The nanobody covered a patch of YlxP-like protein made up of a helix, the loop that follows it, a strand with exposed backbone groups, and part of a loop from earlier in the chain. This surface mixed acidic and other polar side chains with hydrophobic ones.

Target sequence: MSIGSLIIEAMIYNAQSLKQKRSVTKSVAARLKQRLNVSIAEINHQDVWQRTEWAIVSVSAEKKQAEKELQKAISILETYNDLEITNITWEWL

Starting nanobody (VHH): QLQLVESGGGLVQAGGSMRLSCAASRNTIDYVMGWHRQAPGKQRELVAKILGSTGAYADSVKGRFTISRDNTKNTVYLQMNSLKVEDTAVYYCAARHFLESEMYWGQGTQVTVSS

All structures and binding effects here were computed, not measured. Numbering runs sequentially along each chain and follows no antibody scheme.

At the start, the nanobody's Lys49 (CDR2) and Arg96 (CDR3) formed salt bridges with target Glu78, while the rest of CDR3 lay against the helix and strand. Every mutation was in the nanobody, and each trial was built on and compared with the incumbent, meaning the best design so far.

## Trial 1: Glu100

Glu100 in CDR3, which only grazed target Ile88, was mutated to Gly. Predicted affinity was lower, and the starting design remained the incumbent. Gly100 made the same marginal contact, so the interface offered no clear explanation.

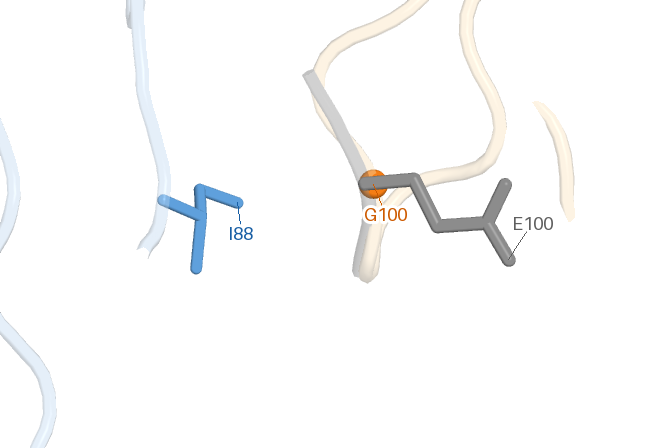
Glu100 to Gly beside target Ile88, with the old side chain in gray, the new residue in orange and the target in blue. The close-ups each come from a single predicted structure, whose polar contacts are dashed; the description keeps to bonds found in a majority of the models.

## Trial 2: Phe98

Phe98 to Val changed a CDR3 residue that rested against Ile74 on the target helix. The mutation was predicted to weaken binding and was dropped. Val98 only brushed target Ile74 and Ile88, probably because its short, branched side chain could not reach as far as the ring.

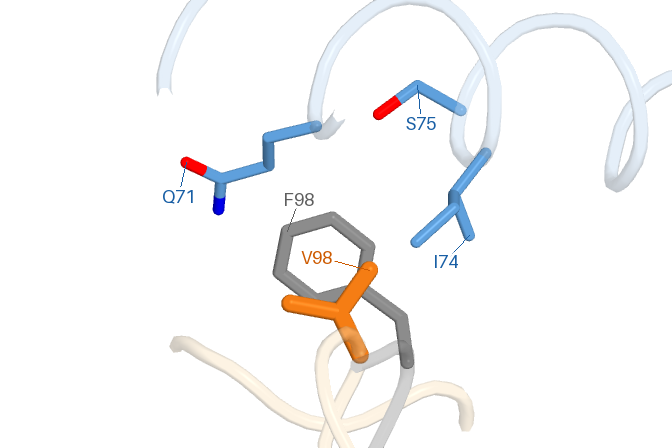
Phe98 to Val, with target Gln71, Ile74 and Ser75.

## Trial 3: Leu99

Leu99 in CDR3 lay against target Gln71 and hydrogen bonded through its backbone to target Trp90. With Leu99 changed to Asn, predicted affinity was much lower, so Leu stayed.

Asn99 kept those interactions and also contacted the side of target Trp90. Elsewhere, the nanobody's His36 and Leu46 gained contacts, while Lys49 lost its hydrogen bond to the backbone of target Tyr80. A plausible cost was burying a polar amide where a hydrophobic side chain had been.

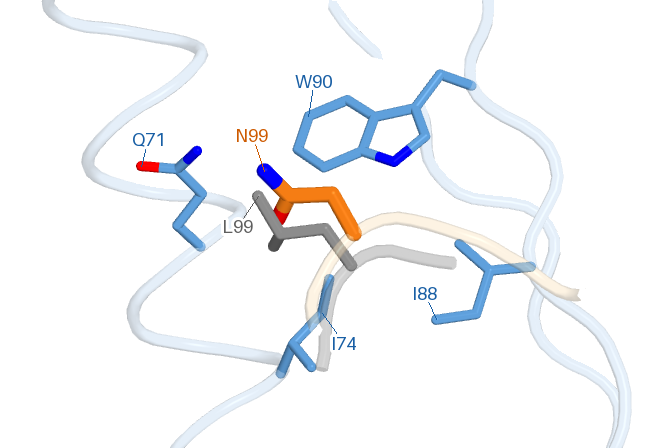
Leu99 to Asn, with target Gln71, Ile74, Ile88 and Trp90.

## Trial 4: Thr54 and Phe98

Thr54 to Tyr in CDR2 was paired with Phe98 to Asn. Thr54 had no stable contact with the target, whereas Phe98 touched target Ile74. The pair was predicted to weaken binding greatly and was discarded. The variant could not be placed reliably on the target. Losing hydrophobic contact at position 98 may have contributed, though its effect could not be separated from that of Tyr54.

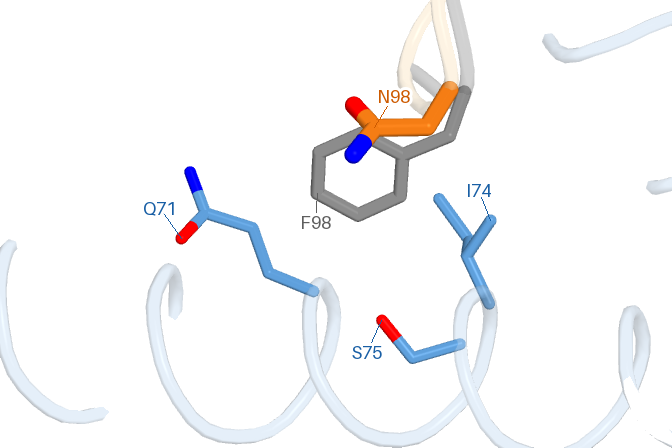
Phe98 to Asn, with target Gln71, Ile74 and Ser75.

## Trial 5: Leu51 and Ala56

Leu51 to Ser and Ala56 to Leu both altered CDR2, where Leu51 had leaned on target Ser75 and Glu78, and Ala56 on target Asn81. Predicted affinity was far lower, and neither was kept. No dependable binding arrangement emerged. Ser may have removed useful packing on the helix, or the larger Leu may have crowded the target loop.

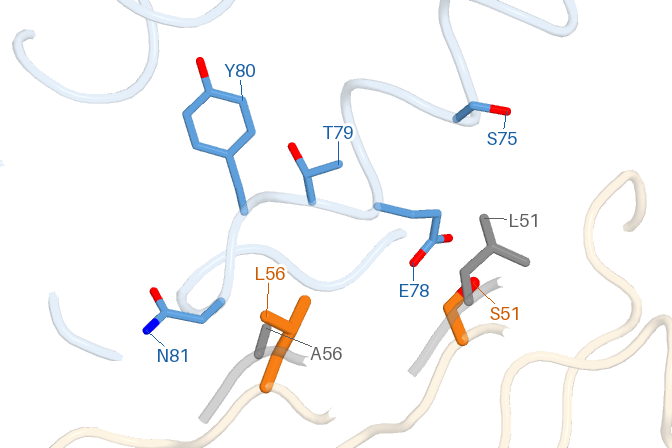
Leu51 to Ser and Ala56 to Leu, with target Ser75, Glu78, Thr79, Tyr80 and Asn81.

## Trial 6: Phe98 and Met103

This trial combined Phe98 to Leu with Met103 to Arg, both in CDR3. Phe98 had sat against target Ile74, and Met103 had hardly reached target Glu84. Together they were predicted to strengthen binding, and the variant became the incumbent.

Leu98 still contacted target Ile74. Arg103 lay along target Glu84, formed a salt bridge with it and hydrogen bonded to the backbone of target Ile85. The nanobody's Leu99 gained packing against target Trp90, while Leu51 lost it against target Glu78. Arg's reach and charge offered a likely explanation, although neither mutation was tested alone.

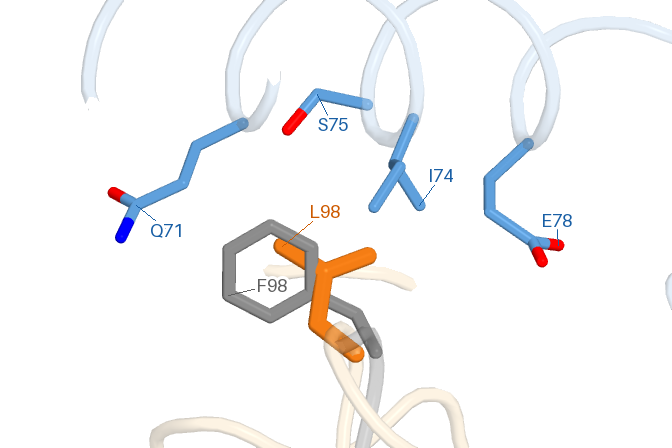
Phe98 to Leu, with target Gln71, Ile74, Ser75 and Glu78.

## Trial 7: Arg96 and Leu99

Arg96 to Val came with Leu99 to Ile. Arg96 had paired with target Glu78 and touched target Ile85, while Leu99 had contacted target Gln71 and Trp90. Predicted affinity was much lower, leaving the incumbent in place. The modelled complex was too uncertain to assign contacts. Val cannot form a salt bridge, which was a likely cost, but Ile's different branching may also have mattered.

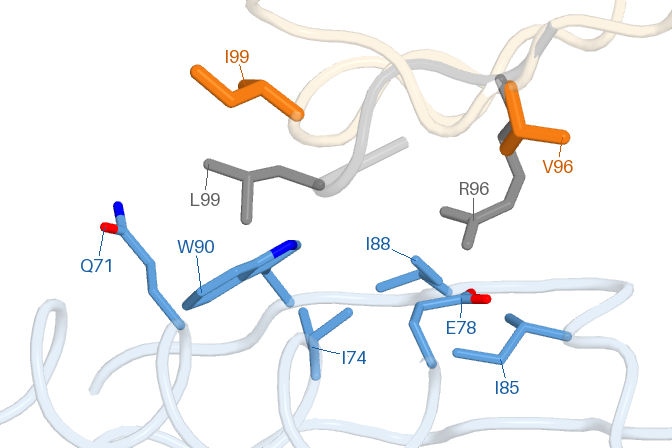
Arg96 to Val and Leu99 to Ile, overlaid on the incumbent's pose, with target Gln71, Ile74, Glu78, Ile85, Ile88 and Trp90.

## Trial 8: Glu100 and Arg103

Glu100, at the fringe of target Ile88, went to Ile, and Arg103, the partner of target Glu84 and Ile85, went to Tyr. The combination was predicted to weaken binding sharply and was rejected.

Ile100 still scarcely met the target. Tyr103 hydrogen bonded to the backbone of target Ile85 but no longer engaged target Glu84, and the nanobody's Ser101 lost its bond to the backbone of target Ile88. The missing charge pair probably accounted for some of the drop.

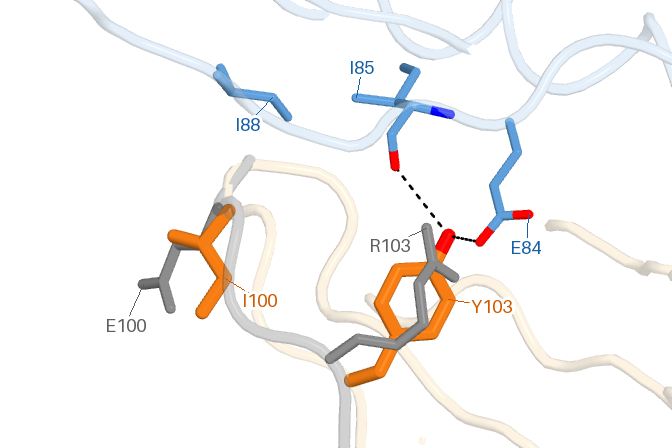
Glu100 to Ile and Arg103 to Tyr, with target Glu84, Ile85 and Ile88.

## Trial 9: Glu100

Glu100 to Trp changed only the residue that skimmed target Ile88. Predicted affinity came out far lower, and Glu was retained. Trp100 made no more contact than Glu had. The nanobody's Lys49, Leu51 and Leu99 lost packing against target Glu78, Ser75 and Trp90, respectively, although Leu51 regained target Glu78. Glu100 may have helped indirectly, perhaps by favoring the shape of CDR3.

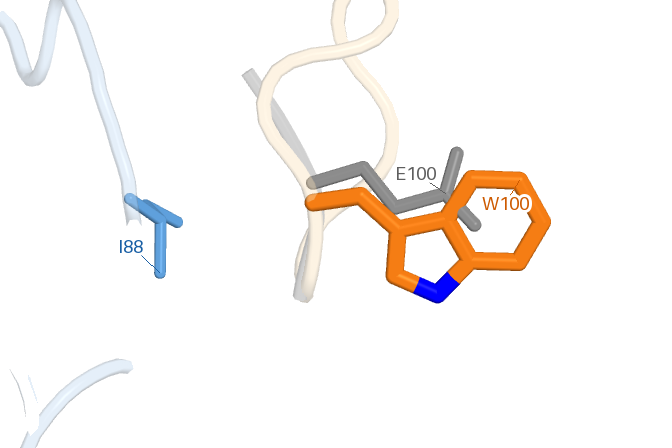
Glu100 to Trp, with target Ile88.

## Trial 10: Arg103

Arg103, which held target Glu84 and the backbone of target Ile85, was mutated to Thr. This was predicted to weaken binding substantially, and the incumbent stood. Thr103 had no lasting contact with the target, presumably being too short to reach the strand and lacking the charge to attract the acid. Here the value of Arg103 could be seen in isolation.

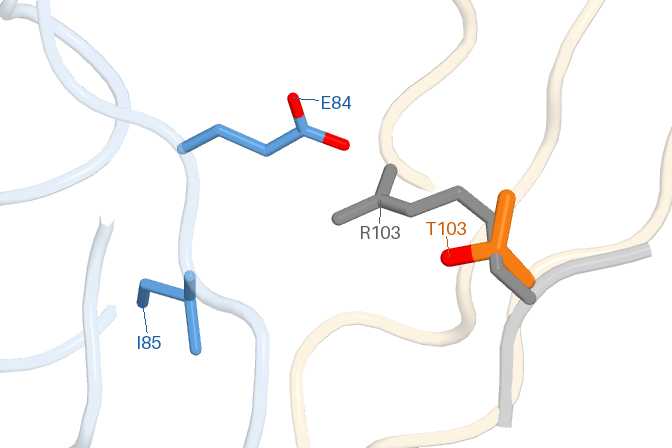
Arg103 to Thr, with target Glu84 and Ile85.

## Trial 11: Val32 and Leu98

Val32 to Ile in CDR1 accompanied Leu98 to Ile. The old residues had touched target Glu78 and Ile74, respectively. Predicted affinity was lower, and both mutations were set aside. Each Ile preserved the earlier contact, and Ile98 also reached target Ser75, so the contacts did not explain the result.

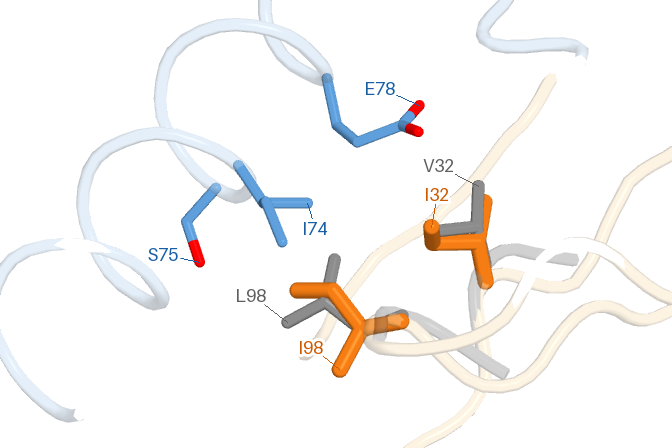
Val32 to Ile and Leu98 to Ile, with target Ile74, Ser75 and Glu78.

## Trial 12: Arg96

Arg96 to Leu replaced a side chain that formed a salt bridge with target Glu78 and rested on target Ile85. The mutation was predicted to weaken binding severely and was not kept. No reliable complex was obtained. As with Val earlier, a hydrophobic residue apparently could not stand in for a long, positive one beside the acid.

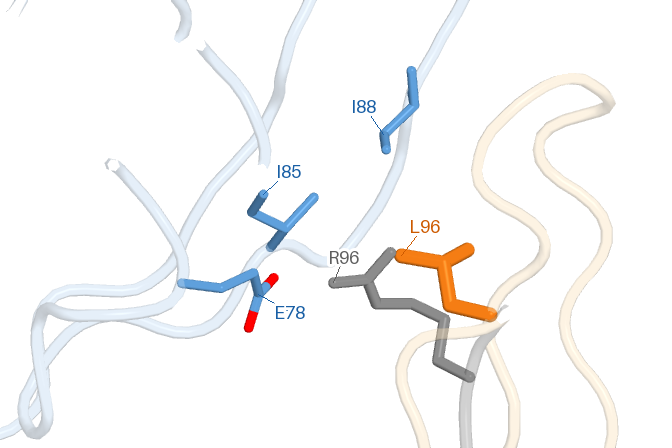
Arg96 to Leu, with target Glu78, Ile85 and Ile88.

## Trial 13: Lys49

Lys49 was mutated to Asp. It had formed a salt bridge with target Glu78 and hydrogen bonds to the backbone of target Tyr80 and Leu83. Predicted affinity was far lower, so Lys stayed. The variant's position on the target was uncertain. Asp would be expected to repel target Glu78, and it cannot donate hydrogen bonds to backbone carbonyls as the Lys amine can.

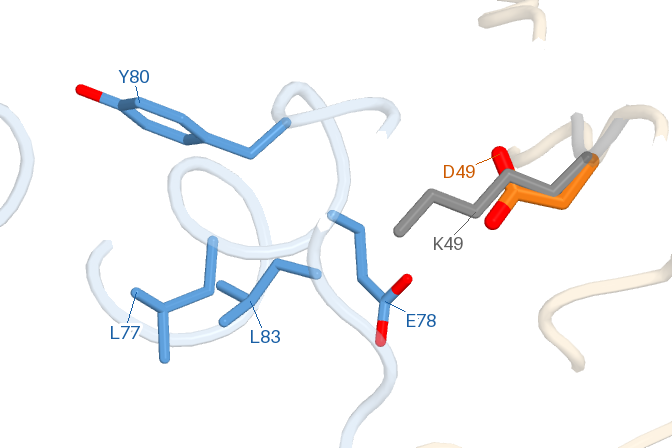
Lys49 to Asp, overlaid on the incumbent's pose, with target Leu77, Glu78, Tyr80 and Leu83.

## Trial 14: Leu99 and Ser101

Leu99 to Trp was combined with Ser101 to Tyr. Leu99 had nestled against target Gln71 and Trp90, while Ser101 had hydrogen bonded to target Asn87 and the backbone of target Ile88. These mutations were predicted to weaken binding greatly and were dropped. There was no trustworthy structure to inspect, but the large rings may have kept CDR3 from approaching the strand.

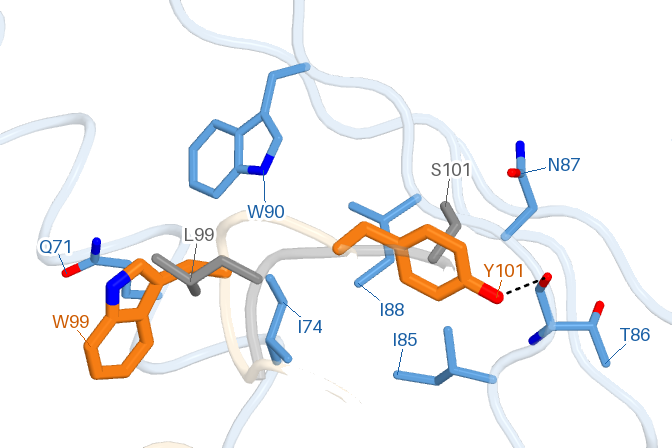
Leu99 to Trp and Ser101 to Tyr, with target residues including Gln71, Asn87, Ile88 and Trp90.

## Trial 15: Val32 and Lys49

Val32 to Asn and Lys49 to Tyr changed residues that both contacted target Glu78, with Lys49 also bonding to the nearby target backbone. The variant had much lower predicted affinity and did not replace the incumbent. Its binding mode was unresolved. Losing the positive charge at position 49 would fit the Asp result, although Asn32 could have added to the cost.

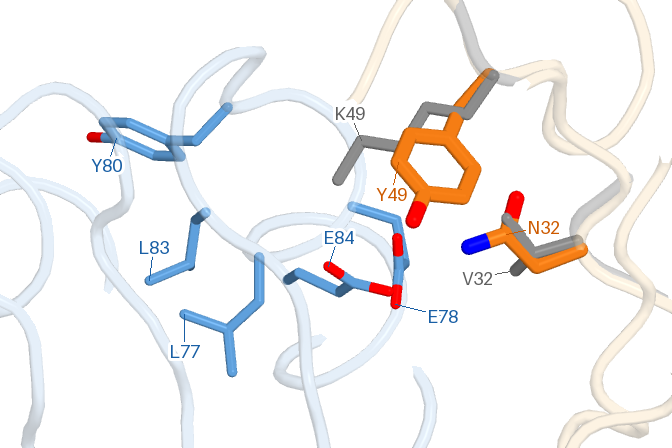
Val32 to Asn and Lys49 to Tyr, overlaid on the incumbent's pose, with target Leu77, Glu78, Tyr80, Leu83 and Glu84.

## Trial 16: Thr54 and Tyr57

In CDR2, Thr54 went to Arg and Tyr57 to Gln. Thr54 had lacked a consistent partner, and Tyr57 had hydrogen bonded through its backbone to target Asn81. Predicted affinity was higher, and both mutations entered the incumbent.

Gln57 kept the backbone bond, and Arg54 only grazed target Thr79. Extra positive charge near an acidic surface may have helped, but the contacts gave no clear reason to credit either mutation.

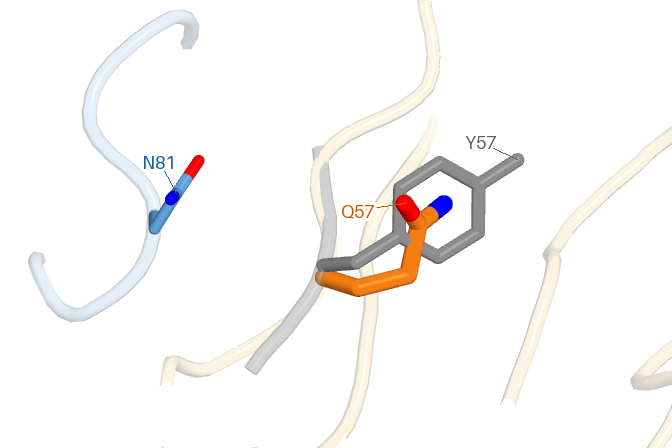
Tyr57 to Gln, with target Asn81.

## Trial 17: Leu98 and Leu99

Leu98 to Ser and Leu99 to Tyr replaced the neighbors that covered target Ile74, Gln71 and Trp90. The pair was predicted to weaken binding markedly, so both leucines remained.

Ser98 only brushed target Ile74 and Ile88. Tyr99 lay against target Gln71 and Ile74, keeping the backbone bond to target Trp90 but losing the packing there. The nanobody's Gln57 lost its bond to target Asn81, while Leu51 regained target Glu78. A poorer hydrophobic fit was a likely cause.

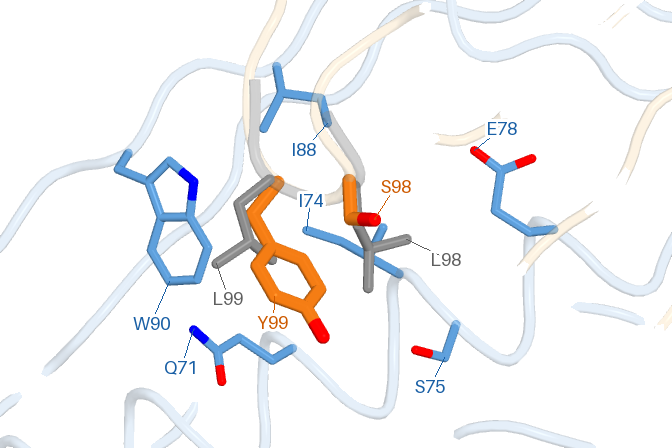
Leu98 to Ser and Leu99 to Tyr, with target residues including Gln71, Ile74, Ile88 and Trp90.

## Trial 18: Ala58

Ala58 in CDR2, which just reached target Asn81 and Asp82, was mutated to Arg. This was predicted to strengthen binding and was carried forward.

Arg58 lay against target Tyr13 and Asp82, forming a salt bridge with the latter. The nanobody's framework residue Leu46 also gained a backbone hydrogen bond to target Tyr13 and contact with target Glu84. The long, positive side chain probably exploited an acid that Ala could not engage.

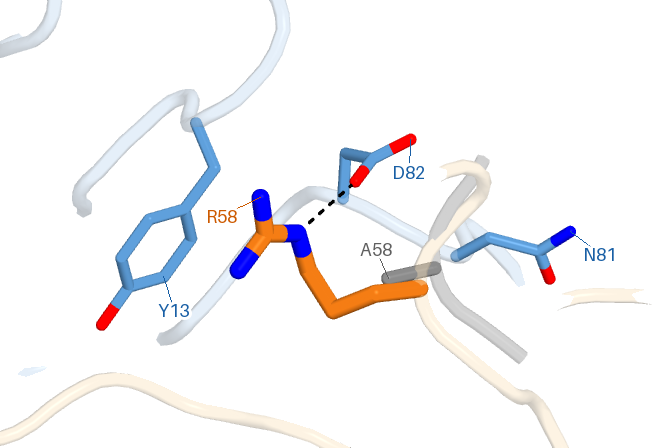
Ala58 to Arg, with target Tyr13, Asn81 and Asp82.

## Trial 19: Leu51 and Leu99

Leu51 to Ser was paired with Leu99 to Phe. Leu51 had touched target Ser75, and Leu99 target Gln71 and Trp90. Predicted affinity was lower, and the incumbent was retained.

Ser51 made no stable contact. Phe99 kept target Gln71 and the backbone bond, but its packing shifted from target Trp90 to Ile74. The nanobody's Leu98 and Arg103 lost packing against target Ile74 and Glu84, respectively. The ring may have displaced Leu98, though shortening position 51 could also have contributed.

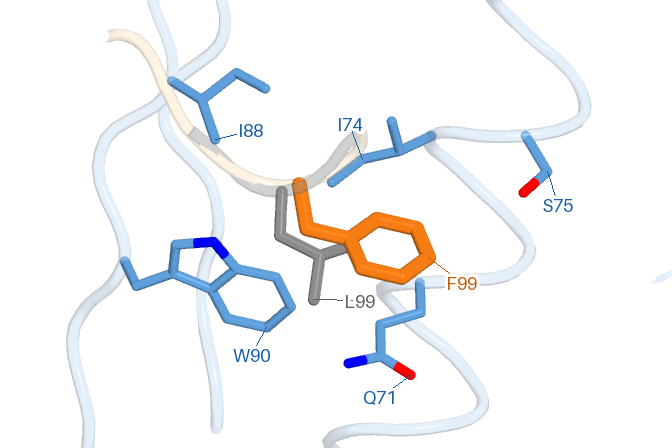
Leu99 to Phe, with target Gln71, Ile74, Ser75, Ile88 and Trp90.

## The resulting design

The best design came from trial 18 and carried Thr54 to Arg, Tyr57 to Gln, Ala58 to Arg, Phe98 to Leu and Met103 to Arg. Its predicted affinity was much higher than the starting nanobody's, and its interface was modelled with confidence.

Final sequence: QLQLVESGGGLVQAGGSMRLSCAASRNTIDYVMGWHRQAPGKQRELVAKILGSRGAQRDSVKGRFTISRDNTKNTVYLQMNSLKVEDTAVYYCAARHLLESERYWGQGTQVTVSS

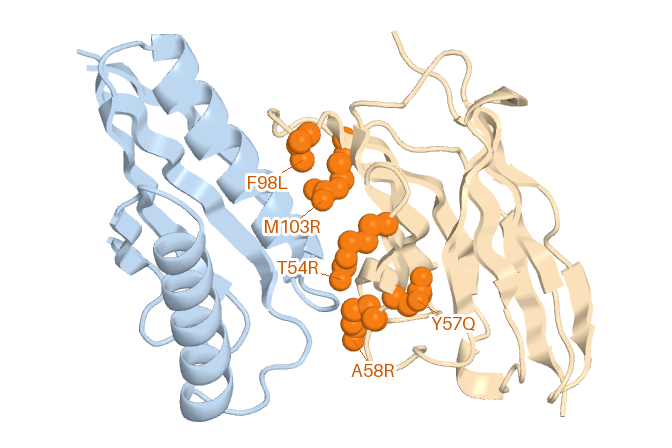
The whole final complex, with the target in pale blue, the nanobody in pale orange and the side chains that differ from the start as orange spheres.

## What the target wanted from a binder

The predictions favored long, positive side chains facing the target's acids: Lys49 and Arg96 at target Glu78, Arg58 at target Asp82, and Arg103 at target Glu84. Lys49 and Arg103 also hydrogen bonded to the target backbone, so reach and geometry probably mattered alongside charge. Every variant that removed the positive charge at nanobody position 49, 96 or 103 had much lower predicted affinity.

Around target Gln71, Ile74 and Trp90, the predictions favored hydrophobic side chains, with Leu at both nanobody positions 98 and 99 in the best design. They also favored keeping the nanobody's Val32 and Leu51 against the helix and the small, hydrogen-bonding Ser101 against the strand, although these were only changed in pairs.

The changes to avoid, by these predictions, were short or polar residues at nanobody position 98, and polar or aromatic ones at 99, with the caveat that the aromatics always came with another mutation. Glu100 was also best left alone: it hardly touched the target, yet every variant that replaced it was predicted to bind more weakly.